# Nanobody variants against 7,8-dihydroneopterin aldolase

The target is 7,8-dihydroneopterin aldolase from Planctobacterium marinum.

Target sequence: MDKIIINGLLIDTIIGVYDWEREKSQRVILNLVLKTDLNLPMQSDNVADTIDYAAIVQRIEKLAEQHRPELLERFAELIFADLFSLFPLTEIQLQILKPDILQQVDTIGIEITRTRELYVPKGVKG

Starting nanobody, numbered sequentially along the chain: QVQLQQSGGGLVQAGGSLRLSCAASGRTDDILNMGWFRQAPGKEREFVGGILWATGSTTYADSVRGRFTISRDDAKATVYLQMNSLKPEDTAVYYCATLVFDPDDTPYGVEWIWGQGTQVTVSS

In silico complex, binder last:
């Protein structure tokens, strides 16, 4: 089982609930650890022999452009749903960090780990 | 919370067509994806097809690819399943389902919400 590590991915997105957060993008930092299994049955016609991490980055960038999530957790769940559907990943550990507007810390963020079974609509456990 | 209301279904001859609808109401901003599953008598529930809400990308099970089409109306939070060239093996109860973000849990999570199901019967 191979892991892909993507550290320090810089994403410009509109995120947060305050009026100023809704009006201009912030740069957030994503750190990902992706576990792979190339034998997984994919829901897409595009079955890859290997994981293309550049394609993963492009999907995340597309999500950030198309969505304006109010919560880091919602952005994380959008990422999980998209990546598990398109790539043969068994587990994603995702950390999202943004500058702290409260000025007590340098950054604030979340770290969420998810497994594929929650996001692939197989119907095995209903 | 999200609620799903299915419509459509019924009896059709092989080679015919049907369209199923699934309308979501409630916290529809929390939808991550929507899709269709089916369960024939004595069989496990299986995936039919789905749509990623963020991007509009669709996926299909191999058994229905080229015959079934998923579309959506974003303004109504409604997903359609157009079923063409129906075969007797497509006979099943069809379920709409959606994966939703649950902002009321701590820590935040996701939940599958299921529609009530509708019977599709394809006679030979």
């Amino acid at each position: 089982m191979d892991k892909i590590i993507i550290n320090g991915l810089l994403i410009d997105t509109i995120i947060g609930v305050y009026d100023w957060e809704r009006e201009k993008s912030q740069r957030v930092i994503l750190n990902l650890v992706l576990k792979t299994d190339l034998n997984l049955p994919m829901q897409s016609d595009n079955v890859a022999d290997t994981i293309d991490y550049a394609a993963i980055v492009q999907r995340i960038e597309k999500l950030a452009e198309q969505h304006r999530p109010e919560l880091l957790e919602r952005f994380a769940e959008l990422i999980f749903a998209d990546l598990f559907s398109l790539f043969p990943l068994t587990e994603i550990q995702l950390q999202i960090l943004k500058p702290d507007i409260l000025q007590q810390v340098d950054t604030i963020g979340i770290e969420i780990t998810r497994t594929r079974e929650l996001y692939v609509p197989k119907g095995v456990k209903g | 919370q999200v609620q799903l209301q299915q419509s459509g279904g019924g009896l059709v001859q092989a080679g015919g067509s049907l369209r199923l609808s699934c309308a979501a109401s409630g916290r529809t901003d929390d939808i991550l994806n929507m899709g269709w599953f089916r369960q024939a008598p004595g069989k496990e529930r299986e995936f039919v097809g789905g749509i990623l809400w963020a991007t509009g990308s669709t996926t299909y099970a191999d058994s229905v690819r080229g015959r079934f089409t998923i579309s959506r109306d974003d303004a109504k939070a409604t997903v359609y399943l157009q079923m063409n060239s129906l075969k007797p093996e497509d006979t099943a109860v069809y379920y709409c389902a959606t994966l939703v973000f649950d902002p009321d849990d701590t820590p935040y999570g996701v939940e599958w919400i299921w529609g009530q199901g509708t019977q599709v019967t394809v006679s030979s």

All structures and changes in binding described here are computed, and none has been checked by measurement.

## 1. Binder positions 32, 59 and 108

This variant changes leucine 32 to lysine in CDR1, threonine 59 to serine in CDR2 and tyrosine 108 to phenylalanine in CDR3. Predicted affinity is lower. Neither design has a reliable placement on the target, so contacts cannot explain the drop. The starting nanobody remains the template, the best design so far and the basis for the next variant.

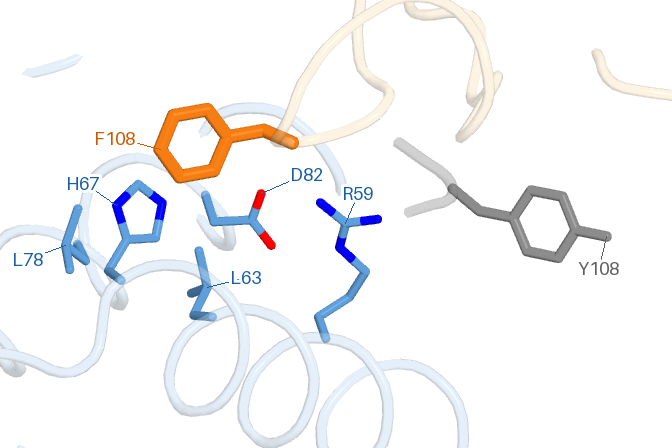
Tyrosine 108 to phenylalanine, with the old binder overlaid on the new pose, showing the old side chain in gray, the new in orange and target residues including Arg59, His67 and Leu78 in blue. In every panel, a dashed line is a polar contact in that particular model; the description keeps to bonds found in a majority of the models.

## 2. Binder position 52

Changing leucine 52 to aspartate in CDR2 lowers predicted affinity. A hydrophobic side chain gives way to a charged one, but both poses are too uncertain to show why that matters. Leu52 stays.

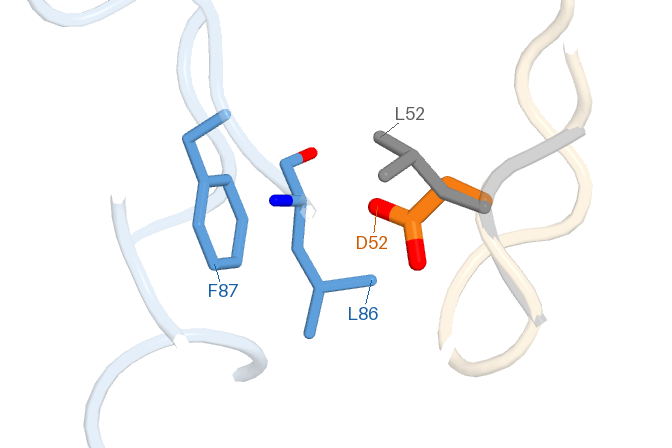
Leucine 52 to aspartate near target Leu86 and Phe87, with the old binder overlaid on the new pose.

## 3. Binder position 57

With serine 57 to valine in CDR2, predicted affinity is higher. The nanobody now takes a defined position, in which Val57 just grazes target Arg59. So faint a contact hardly explains the gain; the branched side chain may instead steady the loop. This variant becomes the template.

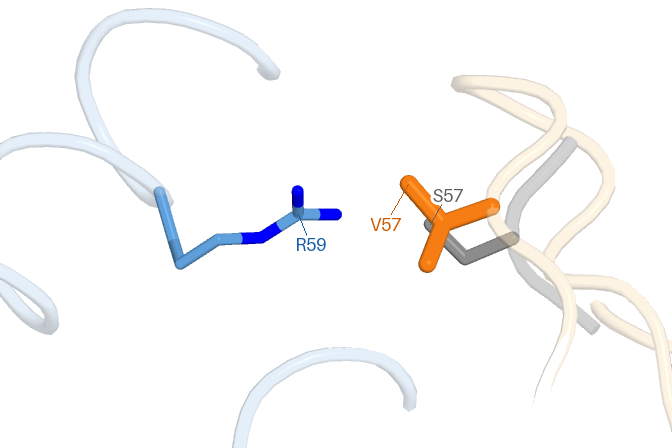
Serine 57 to valine beside target Arg59.

## 4. Binder positions 32, 33 and 55

The replacements are leucine 32 to valine and asparagine 33 to methionine in CDR1, and threonine 55 to tyrosine in CDR2. Predicted affinity is much lower. In the template, Leu32 rests against target Leu78, Asn33 brushes Ser85 and Thr55 hydrogen-bonds to Arg59. The variant has no dependable pose. Valine may be too short or tyrosine too bulky, but the effects cannot be separated. None is kept.

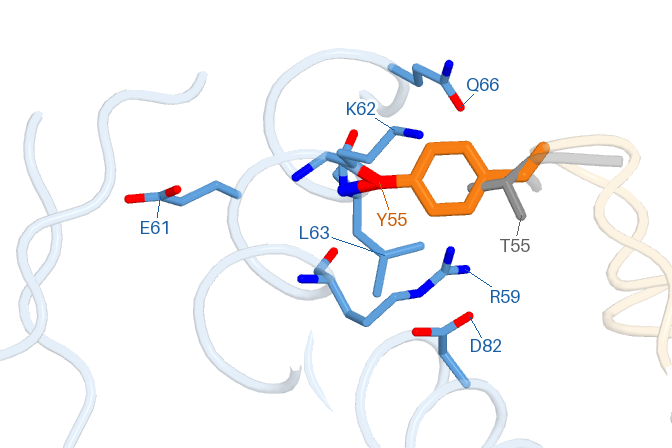
Threonine 55 to tyrosine among target Arg59, Lys62, Leu63 and Asp82.

## 5. Binder position 108

Tyrosine 108 to glutamate in CDR3 leaves predicted affinity about the same. The residue trades contact with target Glu73 for contact with Leu118 and keeps its backbone hydrogen bond to Arg114. That bond needs no particular side chain, which may explain the tolerance. The template retains Tyr108.

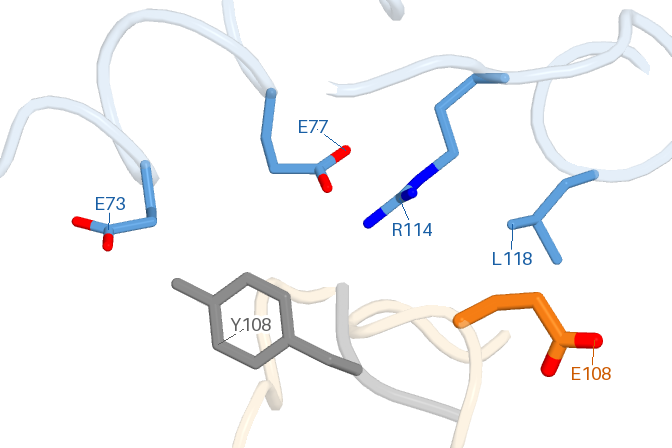
Tyrosine 108 to glutamate with target Glu73, Arg114 and Leu118.

## 6. Binder positions 30, 52 and 99

Aspartate 30 to lysine in CDR1, leucine 52 to arginine in CDR2 and leucine 99 to tyrosine in CDR3 together give a far lower predicted affinity. The template's Asp30 forms a salt bridge with target Arg74, Leu52 lies against Asp82, Ser85 and Leu86, and Leu99 meets Tyr119. The variant cannot be placed reliably and is discarded. Lysine could repel Arg74, and the larger residues could crowd their sites.

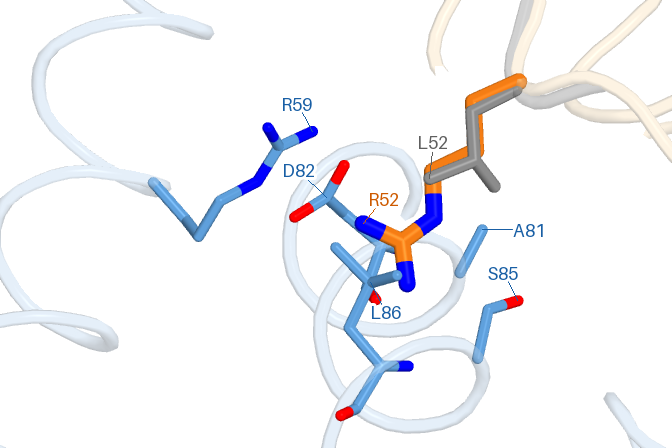
Leucine 52 to arginine, overlaid on the template's pose near target Asp82, Ser85 and Leu86.

## 7. Binder position 101

For phenylalanine 101 to histidine in CDR3, predicted affinity is lower. Phe101 lies against target Arg74 and Glu77, whereas the histidine variant has no clear pose. A smaller, more polar ring probably covers the nonpolar stems of these helix side chains less well. Phe101 stays.

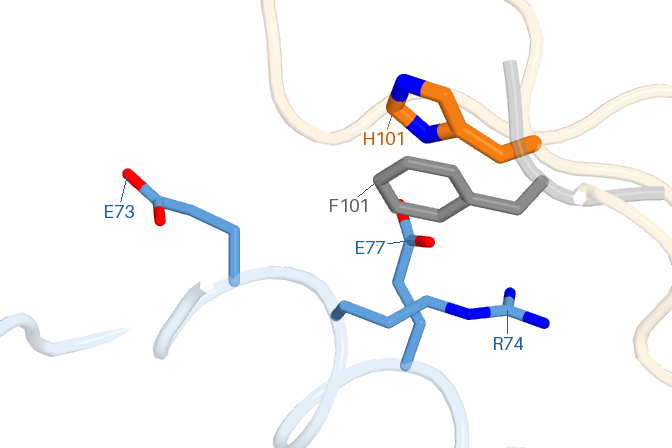
Phenylalanine 101 to histidine with target Glu73, Arg74 and Glu77.

## 8. Binder position 101

Changing phenylalanine 101 to arginine makes predicted affinity much lower. The pose again becomes uncertain. Arginine could in principle pair with target Glu77, but it also brings positive charge next to Arg74. Both results suggest that this site prefers a nonpolar ring, and the template is unchanged.

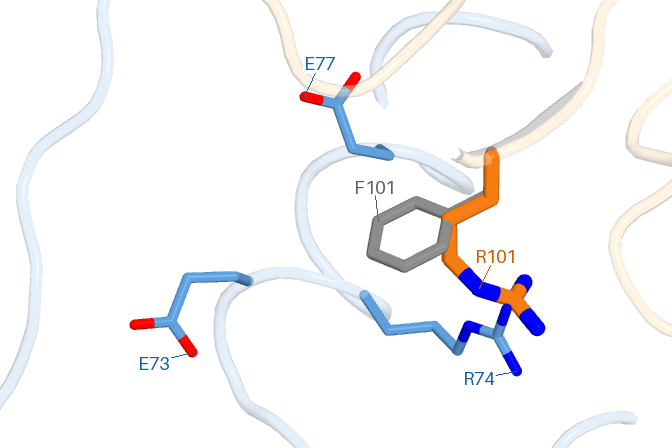
Phenylalanine 101 to arginine, overlaid on the template's pose near target Glu73, Arg74 and Glu77.

## 9. Binder positions 32, 101 and 110

This variant combines leucine 32 to tryptophan in CDR1 with phenylalanine 101 to valine and valine 110 to arginine in CDR3. Its predicted affinity is far lower. No trustworthy pose remains to replace the packing of Leu32 on target Leu78, Phe101 on Arg74 and Glu77, and Val110 on Glu77, Leu118 and Tyr119. Losing the ring at 101 may contribute, as may added bulk or charge elsewhere. None of the replacements is kept.

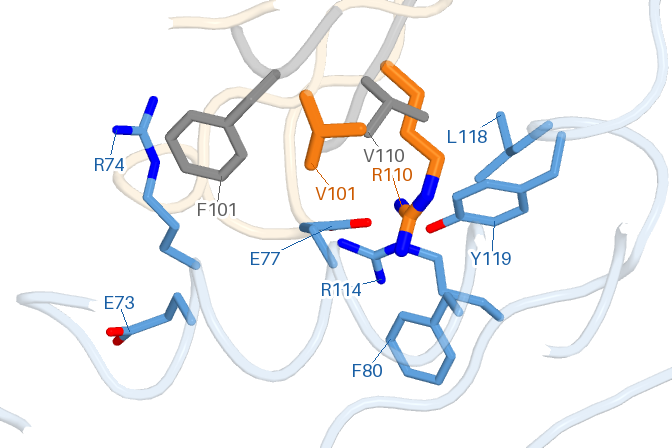
Valine 110 to arginine and phenylalanine 101 to valine, overlaid on the template's pose near target Arg74, Glu77, Leu118 and Tyr119.

## 10. Binder position 110

Valine 110 to proline in CDR3 raises predicted affinity. Valine touches target Glu77, Leu118 and Tyr119, while proline here touches only Tyr119, and binder Tyr108 loses its hydrogen bond to Arg114. In CDR1, however, the backbones of Asp30 and Ile31 gain hydrogen bonds to target Arg74. Proline may stiffen CDR3 and let the whole nanobody sit more favorably. This is the new template.

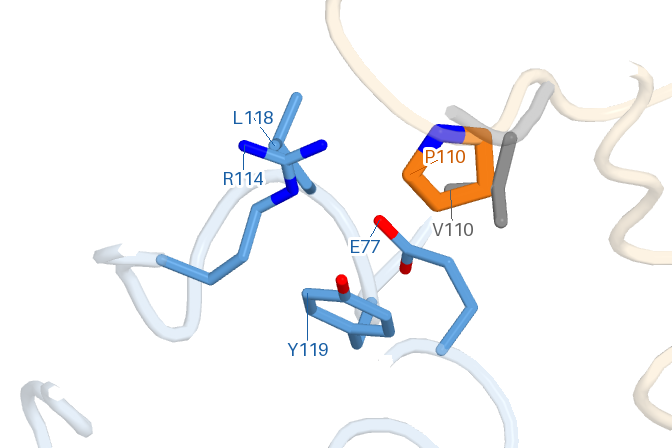
Valine 110 to proline with target Glu77, Leu118 and Tyr119.

## 11. Binder position 55

With threonine 55 to asparagine in CDR2, predicted affinity is lower. Asparagine keeps the hydrogen bond to target Arg59 and adds one to Asp82, and framework Phe47 gains a backbone bond to target Lys125. Threonine's packing against Leu63 disappears, though. That nonpolar contact may be worth more than the added bonds, which must compete with water. Thr55 stays.

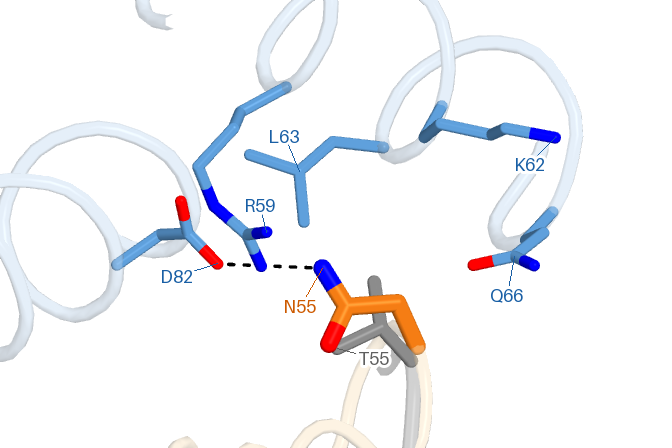
Threonine 55 to asparagine with target Arg59, Leu63 and Asp82.

## 12. Binder positions 33, 52 and 102

The replacements are asparagine 33 to isoleucine in CDR1, leucine 52 to valine in CDR2 and aspartate 102 to asparagine in CDR3. Predicted affinity is much higher. Asn33 has no lasting contact in the template, whereas Ile33 nestles against target Ala81 and Tyr119. Val52 meets Ala81 and Asp82, where leucine meets Asp82, Ser85 and Leu86. Neither residue at 102 makes steady contact.

Nearby, binder Thr55 switches its hydrogen bond from target Arg59 to Asp82 and also packs there. In the framework, Phe47 gains contact with target Pro121, while Arg45 leaves Val124. A closer hydrophobic fit around Ala81 is a plausible cause of the gain, though no replacement is tested alone. All three pass into the template.

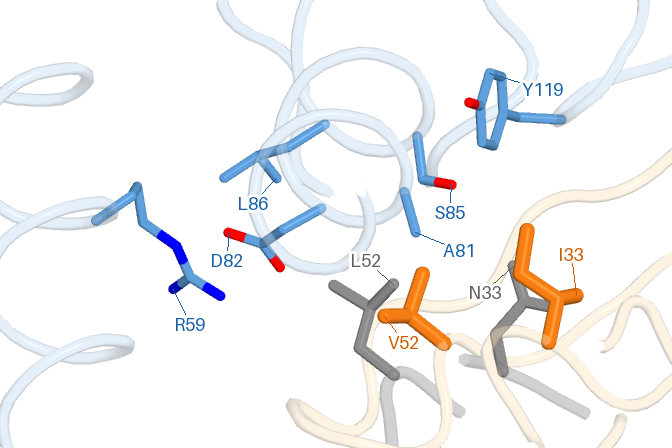
Leucine 52 to valine and asparagine 33 to isoleucine with target Ala81, Asp82, Ser85, Leu86 and Tyr119.

## 13. Binder positions 29, 32 and 57

Aspartate 29 to serine and leucine 32 to isoleucine in CDR1, with valine 57 to isoleucine in CDR2, lower predicted affinity. Ser29 preserves the backbone bond to target Arg74, and Ile57 still lies on Ser85 and Leu86. Leu32, by now seated on Glu77, gives way to a residue that only skims Arg74, Glu77 and Ala81. Binder Ala54 also loses its bond to His67, Thr55 its packing on Asp82, and Tyr60 its contact with Asp45. These conservative changes seem to loosen the fit, and the template stands.

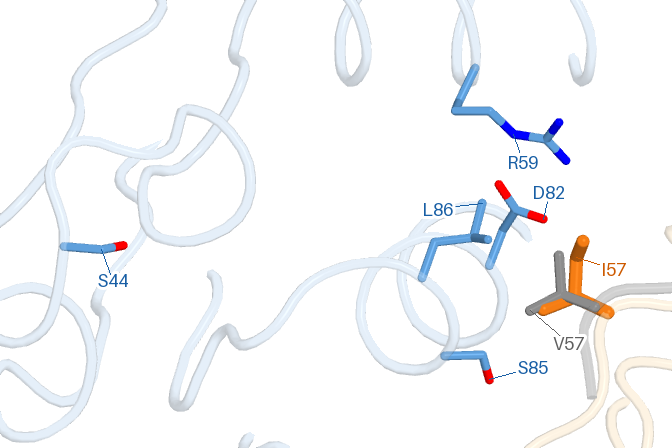
Valine 57 to isoleucine with target Ser44, Ser85 and Leu86.

## 14. Binder position 54

For alanine 54 to proline in CDR2, predicted affinity is essentially unchanged. Alanine's packing and backbone hydrogen bond with target His67 give way to packing on Leu78. Binder Asp30 gains a salt bridge with Arg74, but Ile31 loses its bond to that residue, and Thr59 and Tyr60 lose their contacts with target Gln43. Gains and losses appear to cancel, and Ala54 stays.

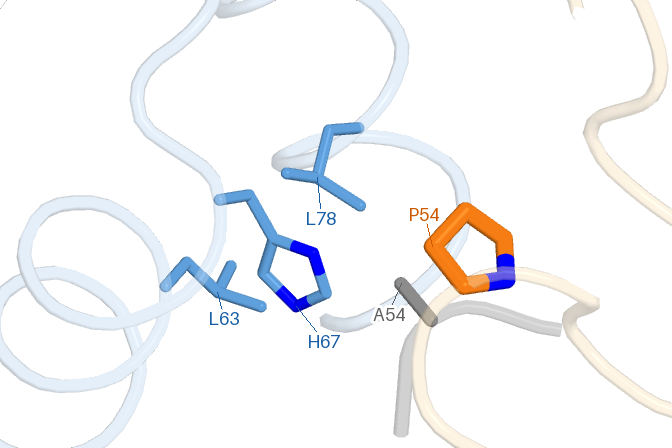
Alanine 54 to proline with target Leu63, His67 and Leu78.

## 15. Binder positions 55, 110 and 112

Here threonine 55 to arginine in CDR2 joins proline 110 to phenylalanine and tryptophan 112 to methionine in CDR3. Predicted affinity is far lower. In the template, Thr55 bonds to target Asp82, Pro110 now fits against Glu77, Leu118 and Tyr119, and Trp112 rests on Pro121 while hydrogen-bonding to the Leu118 backbone. The variant has no settled pose and is set aside. Methionine lacks tryptophan's ring NH, and the other replacements may be too large.

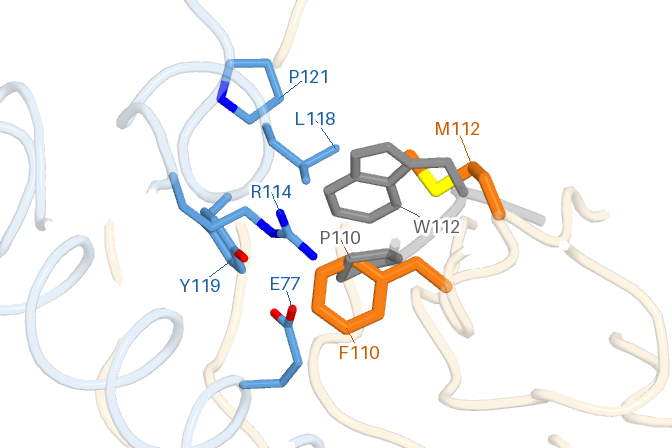
Proline 110 to phenylalanine and tryptophan 112 to methionine, overlaid on the template's pose near target Glu77, Leu118, Tyr119 and Pro121.

## 16. Binder positions 30, 32 and 55

Aspartate 30 to glutamine and leucine 32 to arginine in CDR1, plus threonine 55 to asparagine in CDR2, give a much lower predicted affinity. The template's contacts from these positions to target Arg74, Glu77 and Asp82, respectively, give way to an uncertain pose. Asn55 is unfavorable alone on an earlier template, and added positive charge near Arg74 may hurt too. The template is retained.

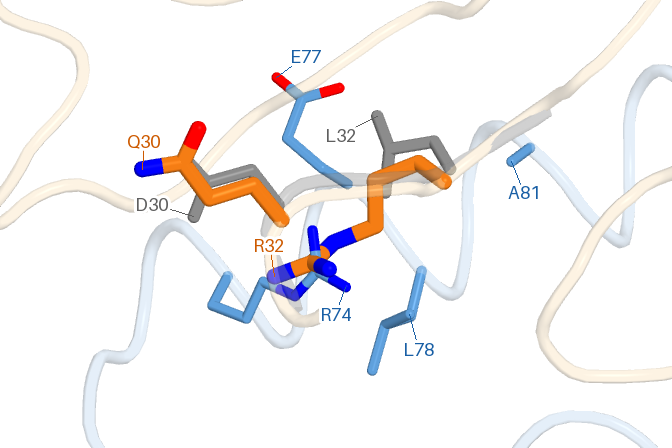
Leucine 32 to arginine and aspartate 30 to glutamine, overlaid on the template's pose near target Arg74, Glu77 and Leu78.

## The best design and what the target favors

Variant 12 is the best overall, with a confidently modelled interface and a much higher predicted affinity than the start. It carries Ile33, Val52, Val57, Asn102 and Pro110.

Final sequence: QVQLQQSGGGLVQAGGSLRLSCAASGRTDDILIMGWFRQAPGKEREFVGGIVWATGVTTYADSVRGRFTISRDDAKATVYLQMNSLKPEDTAVYYCATLVFNPDDTPYGPEWIWGQGTQVTVSS

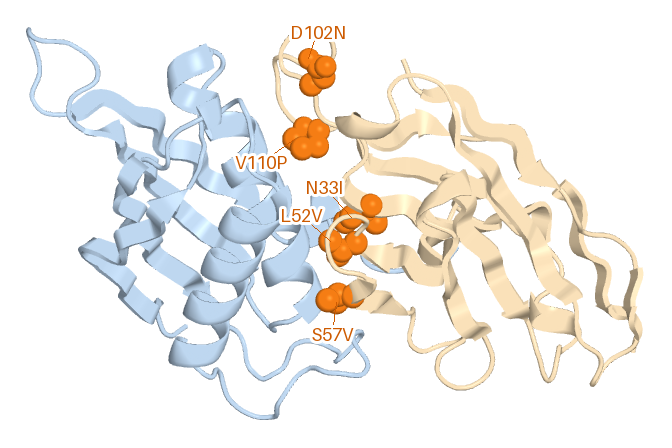
The final complex, with the target in pale blue, the binder in pale orange and side chains that differ from the start as orange spheres.

The predictions favor compact hydrophobic side chains along the target's helical face: Ile33 and Val52 around Ala81, Val57 on Ser85 and Leu86, and Leu32 on Glu77. They also favor the nonpolar ring of Phe101, finally against target Glu73 and Glu77. Near the target's C terminus, binder Leu99 and Pro110 cover Leu118 and Tyr119, while Trp112 and framework Phe37 and Phe47 gather around Pro121.

Polar contacts complete the modelled interface. The backbone of binder residues 29 to 31 holds target Arg74, the small hydroxyl-bearing Thr55 bonds to Asp82, and Thr59, Tyr60 and Arg65 engage the target loop from Met42 to Asp45. Binder positions 54 and 108 each tolerate the replacement tried there alone.

The predictions argue against aspartate at binder position 52, asparagine at 55, and histidine or arginine at 101. Bulky or positively charged replacements at packed positions also look unfavorable, although that evidence comes mostly from combined changes.